# Binding the helical face of an MTH538 TIR-like domain

A proline sits within a helix at this site, about one turn from a tryptophan and flanked by both charged and nonpolar side chains. The target is an MTH538 TIR-like domain from the Bacteroidota/Chlorobiota group, and its partner was a 93-residue minibinder. All structures and binding effects described here were computed, and none was measured.

Target sequence: MANRKNVFLSHHSVDEHQIGKLKALLGRKGYEIRNSSIDSTKPNNATSPDYIKSILRPLINWAGTFVCIIGKDTATREWVNWEIKQAHLQGKHIVGVFAHGASDADVPENLNKYGHSLVKWTGDNLINAIEGDTKWCNDDGTSRPNFSGILRSTC

Starting binder sequence: MKTIKELIEEIRKLAKEALDEGMKSEAEAVFGMLENIEEEPEMAKYFAKDGIEFMKEKIPKYGKEKKKILKEIKELFKQILKIAKEEEAKANQ

The predicted pose of the binder on its target:
């Protein structure tokens, strides 16, 4: 698990306060975090898909774990699914976490297809999932049916 | 023996040539990769590796002259990757 301390967070349209708490928790536990922010140090005003992908692929590659923070925003769903597919193609551990207000219906298609773990938002759930736990849960923490070929455990 | 900084400047020059030839999307992606290597040198191997793969994907789309520019960029990213891996290996000794 060479890069398990390196975490990529995908958090499109999730409450920044929730994300701040998560980053603080992970930081205290010694994780390094990078996210899908595009407000960082761009050399120009490029917004093309190639430019965005050229930033995201190295960040996902750097990570040992890809964390999808599940929220209600459908406008970014295509990018979230692309990120999850990239994490899958790169052989990353893929974790989903329900943000406040999110429900089972908000789970991205590629998380259902490729995700290794899906858990309710608690510090313990997230840390265990990042460390390799494969629990597959509904938004209320109960066990979620597994219709994939991926090995997933009960909650 | 060229440094990563010298290689970045060579790639930047070629990316400007690519832009002048109408390869805007490719040039912008390359500029972004270079900026990130400059700002976070420890990420150099990840961005150089992606740069190599990006060039391999784009090269077949173009004719002889544009292809030549992208191939030169690819070779320079390979040199950055080699140096970054060597520096990482020395740091771990």
């Amino acid at each position: 698990m060479a890069n398990r301390k390196n975490v990529f967070l995908s958090h499109h349209s999730v409450d920044e306060h929730q994300i701040g708490k998560l980053k603080a928790l992970l930081g205290r536990k010694g994780y390094e975090i990078r996210n899908s922010s595009i407000d960082s140090t761009k050399p120009n005003n490029a917004t093309s898909p190639d430019y965005i992908k050229s930033i995201l692929r190295p960040l996902i590659n750097w990570a040992g774990t890809f964390v999808c923070i599940i929220g209600k925003d459908t406008a970014t769903r295509e990018w979230v699914n692309w990120e999850i597919k990239q994490a899958h193609l790169q052989g990353k551990h893929i974790v989903g976490v329900f943000a406040h207000g999110a429900s089972d219906a908000d789970v991205p298609e590629n998380l259902n297809k490729y995700g290794h773990s899906l858990v309710k938002w608690t510090g313990d759930n997230l840390i265990n999932a990042i460390e390799g736990d494969t629990k597959w849960c509904n938004d209320d923490g109960t066990s979620r049916p597994n219709f994939s070929g991926i090995l997933r455990s009960t909650c | 023996m060229k440094t990563i900084k010298e290689l970045i400047e060579e790639i930047r020059k070629l990316a400007k040539e690519a832009l002048d030839e109408g390869m805007k999307s490719e040039a912008e992606a390359v500029f972004g990769m270079l900026e990130n290597i400059e700002e976070e040198p420890e990420m150099a191997k990840y961005f150089a590796k992606d740069g190599i793969e990006f060039m391999k994907e784009k090269i077949p789309k173009y004719g002889k002259e544009k292809k030549k520019i992208l191939k030169e960029i690819k070779e320079l990213f390979k040199q950055i990757l080699k140096i970054a891996k060597e520096e990482e290996a020395k740091a771990n000794q």

Binder helices 2 and 3 lay against the target's helical stretch from Asp50 to Trp62, while the loop between them reached the target's Arg34 on a strand. Each mutant was compared with the parent sequence, meaning the best design up to that point.

## Helix 2 beside the target's Ile55

Mutating binder Asn36 to Gln was predicted to improve binding. Asparagine had only grazed the target's Ile55, whereas glutamine packed against it, probably because an extra methylene supplied the reach. This mutant became the parent sequence.

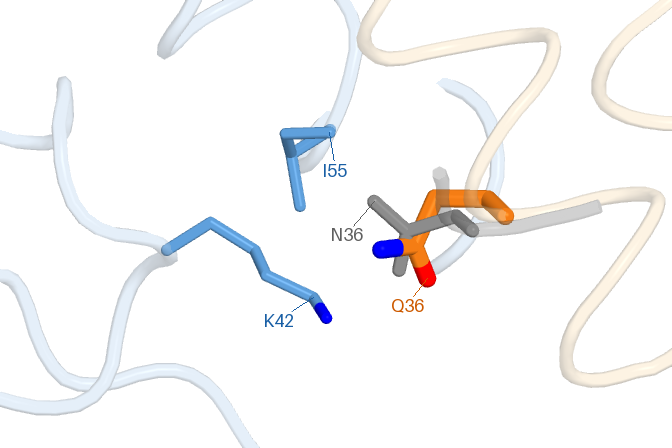
Binder Asn36 to Gln near target Lys42 and Ile55, with the old side chain gray, the new one orange and target residues blue. These views use one predicted model apiece and draw its polar contacts as dashes; the discussion ignores those that don't recur across predictions.

Binder Gly32 to Ser was computed to be highly unfavorable and was dropped. Glycine had lightly touched the target's Tyr51 and Ile55, and the mutant could not be placed reliably. The helices may approach too closely here to admit a side chain comfortably.

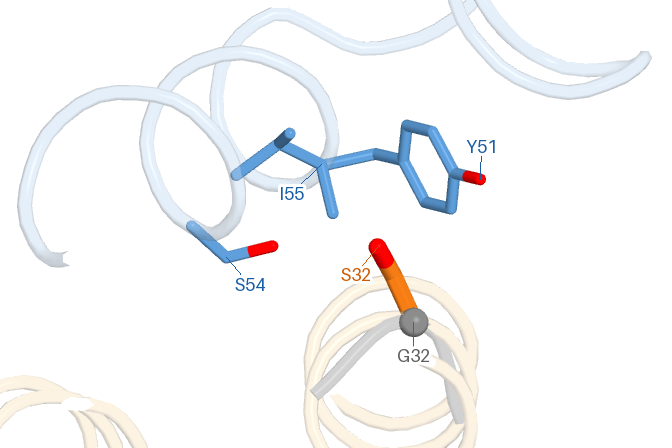
Binder Gly32 to Ser, laid onto the parent's pose, with target Tyr51, Ser54 and Ile55.

## The binder helices along the target's Asp50 to Trp62

With binder Asp50 to Pro, the modelled interaction got much weaker. The aspartate had rested on the target's Arg57 and Pro58 and formed a salt bridge with the arginine. Proline lacks a backbone NH and probably disturbed helix 3, though no dependable complex emerged to show this.

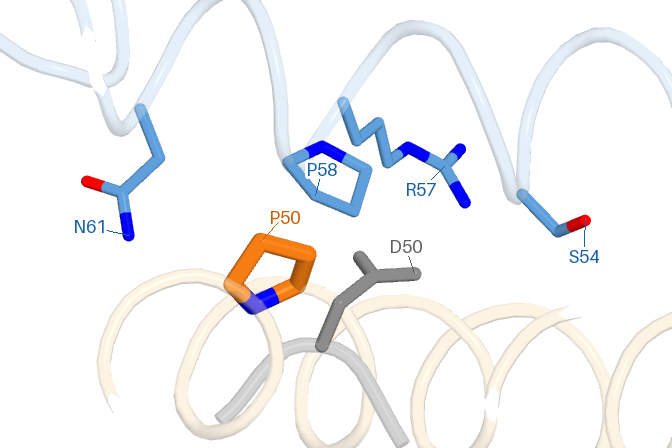
Binder Asp50 to Pro, with target Ser54, Arg57, Pro58 and Asn61.

The binder Phe47 to Met mutant was predicted to bind far worse, and its placement was uncertain. Phenylalanine had packed against the target's Pro58. Aromatic faces pair well with proline rings, and a flexible methionine may have been a poor substitute.

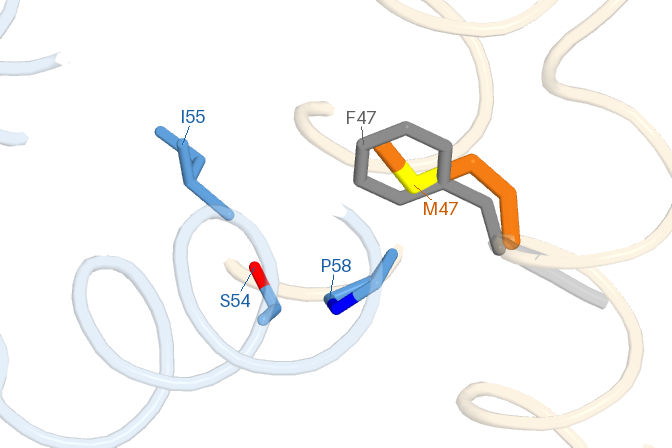
Binder Phe47 to Met, with target Ser54, Ile55 and Pro58.

Binder Tyr46 to Leu greatly weakened the modelled interaction, leaving no convincing pose. Tyrosine had spanned the target's Pro58, Asn61 and Trp62, a surface that a shorter, nonaromatic side chain presumably could not cover.

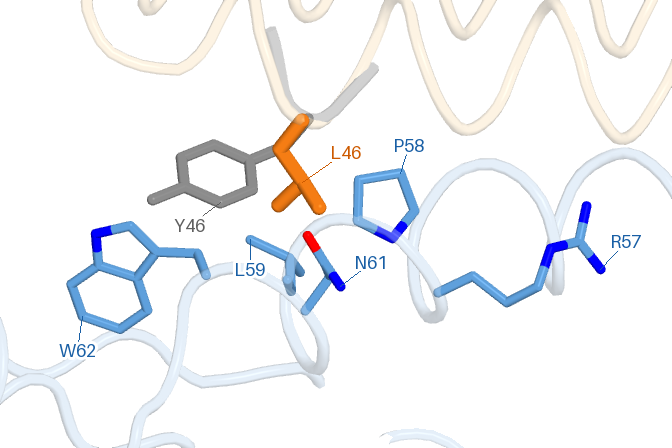
Binder Tyr46 to Leu, laid onto the parent's pose, with target Arg57, Pro58, Leu59, Asn61 and Trp62.

Binder Phe47 to Ala was computed to be unfavorable. Alanine hardly reached the target's Pro58. Binder Gln36 gave up its packing on Ile55 to lie on Pro58 and hydrogen-bond to the Ile55 backbone, while binder Glu35 gained a hydrogen bond to the target's Tyr51. These adjustments apparently did not make up for the missing ring.

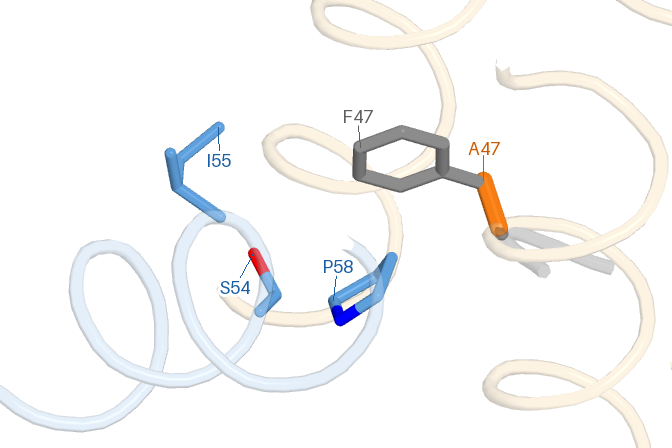
Binder Phe47 to Ala, with target Ser54, Ile55 and Pro58.

Changing binder Ala29 to Lys gave a mutant predicted to bind much worse, with no trustworthy pose. Alanine had fitted against the target's Asp50. Lysine could in principle pair with that acid, but its length probably outweighed any attraction in so close a fit.

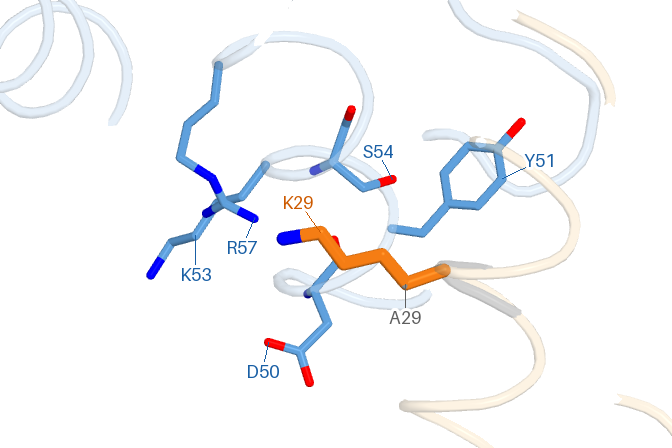
Binder Ala29 to Lys, laid onto the parent's pose, with target Asp50, Tyr51, Lys53, Ser54 and Arg57.

Binder Phe47 to Trp was computed to be strongly unfavorable. The phenyl ring on the target's Pro58 gave way to a bulkier indole, and the binder no longer had a well-defined position. Together with methionine and alanine, this suggested that phenylalanine's particular shape mattered. The parent sequence still carried only the Gln36 mutation.

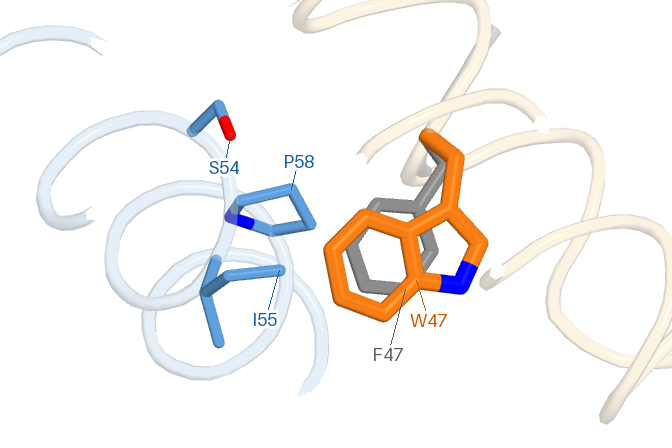
Binder Phe47 to Trp, with target Ser54, Ile55 and Pro58.

## The loop and helix 3 near the target's arginines

With binder Glu40 to Asp, the modelled interaction got stronger. Both acids formed a salt bridge with the target's Arg34, but in the mutant, binder Met43 also packed on the target's Pro58 and binder Phe47 on Ile55. The shorter loop side chain may have let helix 3 settle closer. Asp40 joined Gln36 in the parent sequence.

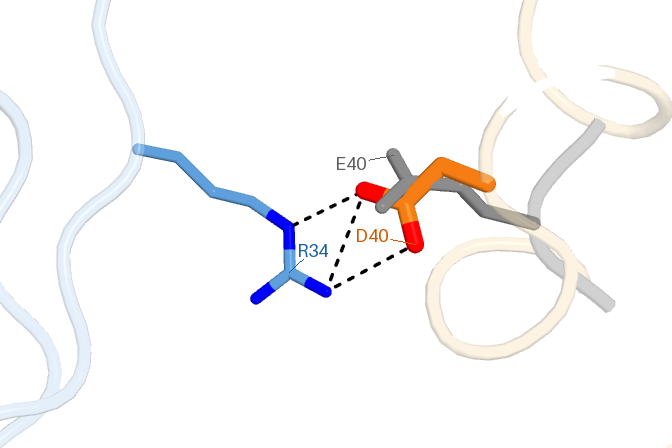
Binder Glu40 to Asp, with target Arg34.

The binder Met43 to Trp mutant was predicted to bind far worse. Methionine had nestled among the target's Arg34, Pro58, Leu59 and Trp62. No reliable pose was found with tryptophan, whose rigid rings were plausibly too large for that space.

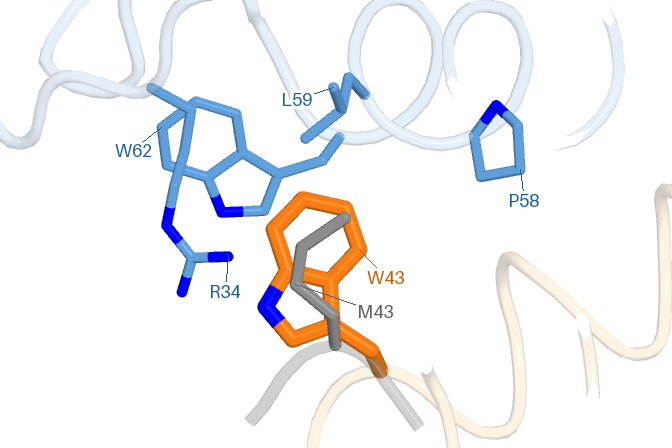
Binder Met43 to Trp, with target Arg34, Pro58, Leu59 and Trp62.

Binder Asp50 to Tyr was computed to be favorable. Tyrosine gave up the salt bridge with the target's Arg57 but still lay against Arg57 and Pro58, and it reached Ser54 too. Binder Met43 and Tyr46 lost their packing on Pro58. A broad ring that, unlike proline, fits into a helix apparently offered more than the exposed ion pair had. Tyr50 was carried into the parent sequence.

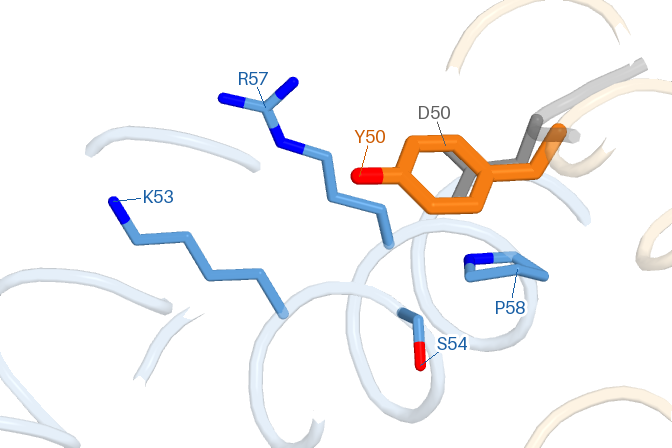
Binder Asp50 to Tyr, with target Lys53, Ser54, Arg57 and Pro58.

Binder Met43 to Ala made the modelled interaction much weaker. Packing on the target's Leu59 and Trp62 vanished, Arg34 was only brushed, and binder Glu42 lost its salt bridge to that arginine. New contacts from binder Tyr46 to Pro58 and Phe47 to Leu59 did not compensate. With tryptophan seemingly too large and alanine too small, the position appeared to need a pliable side chain of intermediate size.

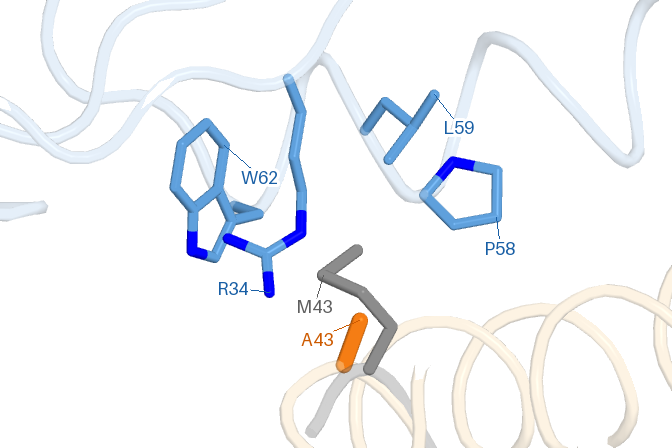
Binder Met43 to Ala, with target Arg34, Pro58, Leu59 and Trp62.

## The target-facing side of helix 2

Binder Gln36 to Glu left predicted binding essentially unchanged, so the parent sequence kept glutamine. Both side chains packed on the target's Ile55. Both are also longer than asparagine, suggesting that reach counted for more than charge.

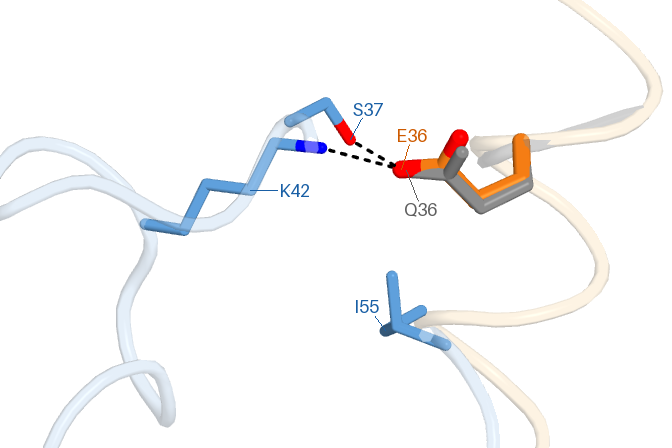
Binder Gln36 to Glu, with target Ser37, Lys42 and Ile55.

The binder Ser25 to Asp mutant was predicted to bind worse. Serine had touched and hydrogen-bonded to the target's Asp50, whereas aspartate brought a like charge close to it. Repulsion and the lost bond probably outweighed renewed packing of binder Tyr46 on the target's Pro58.

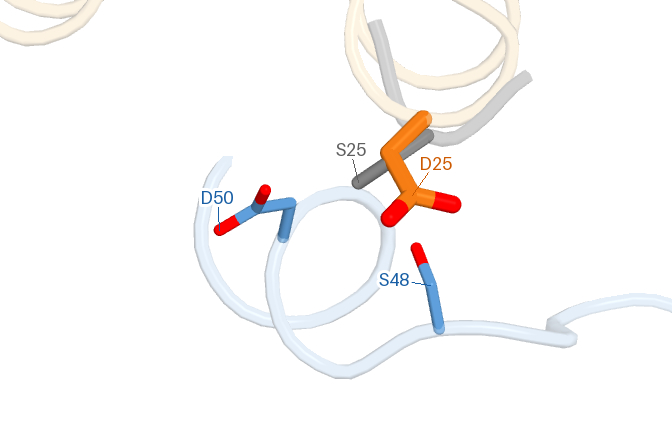
Binder Ser25 to Asp, with target Ser48 and Asp50.

Binder Gly32 to Leu was computed to be very unfavorable. Leucine pressed against the target's Tyr51, Ser54 and Ile55, binder Tyr46 regained Pro58, and binder Glu53 formed a salt bridge with Arg57. However, binder Phe47 lost its contact with Ile55. As with serine, added bulk may have hindered the close approach that glycine allowed, so new contacts need not mean a better fit.

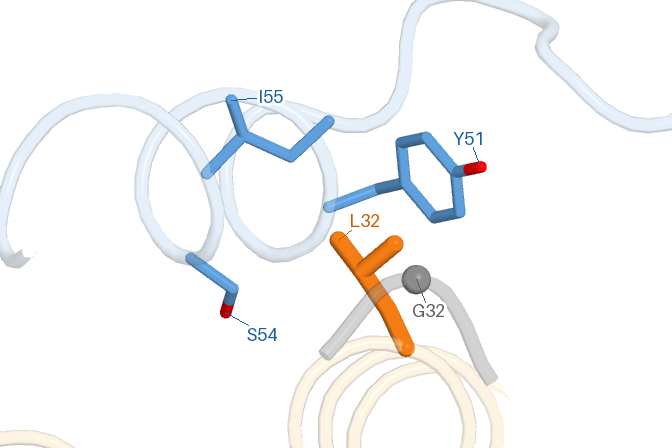
Binder Gly32 to Leu, with target Tyr51, Ser54 and Ile55.

With binder Met33 to His, the modelled interaction got far weaker. Histidine still packed on the target's Ser54, but binder Ala29 left the target's Asp50. Binder Tyr50 lost Ser54 and gained packing and a hydrogen bond with Asn61, while binder Phe47 picked up Leu59. The stiffer, more polar ring may have shifted the binder, although the contacts alone do not explain so large a loss.

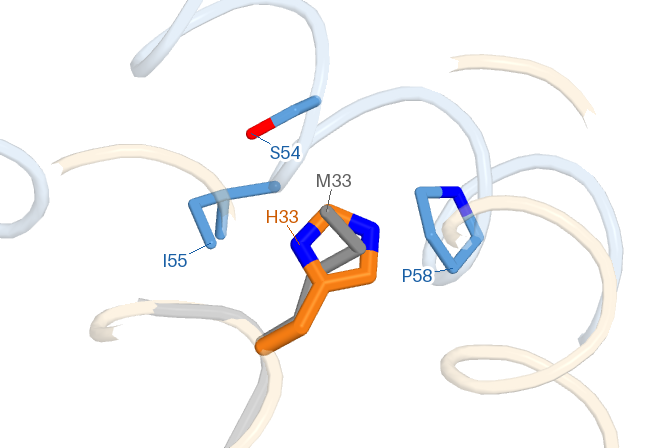
Binder Met33 to His, with target Ser54, Ile55 and Pro58.

## The interface as a whole

The best design combined Asn36 to Gln, Glu40 to Asp and Asp50 to Tyr. It was predicted to bind far better than the starting binder, and its interface was modelled with confidence.

Final binder sequence: MKTIKELIEEIRKLAKEALDEGMKSEAEAVFGMLEQIEEDPEMAKYFAKYGIEFMKEKIPKYGKEKKKILKEIKELFKQILKIAKEEEAKANQ

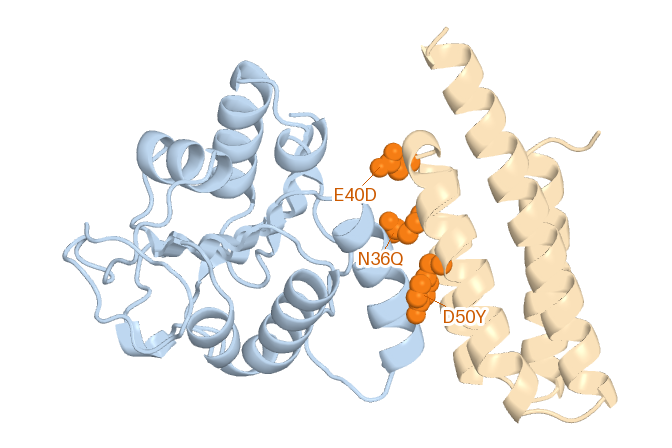
The final complex, with the target pale blue, the binder pale orange and side chains that differ from the start as orange spheres.

The predictions favor aromatic cover for the target's helix: binder Tyr46 on Asn61 and Trp62, Phe47 on Ile55 and Pro58, and Tyr50 on Ser54, Arg57 and Pro58. They favor flexible methionines at binder position 43, against Arg34, Leu59 and Trp62, and at position 33, against Ser54. Position 36 does best with the length of glutamine or glutamate to reach Ile55.

Acids suit the target's Arg34, with aspartate preferred to glutamate at binder position 40 and Glu42 alongside. The target's Asp50 is met by the hydroxyl of binder Ser25, the small Ala29, and the untested Phe54 and Lys58. The predictions argue against an acid at binder position 25, bulk at 29, anything larger than glycine at 32, histidine at 33, proline at 50, loss of the rings at 46 or 47, and either tryptophan or alanine at 43 or 47.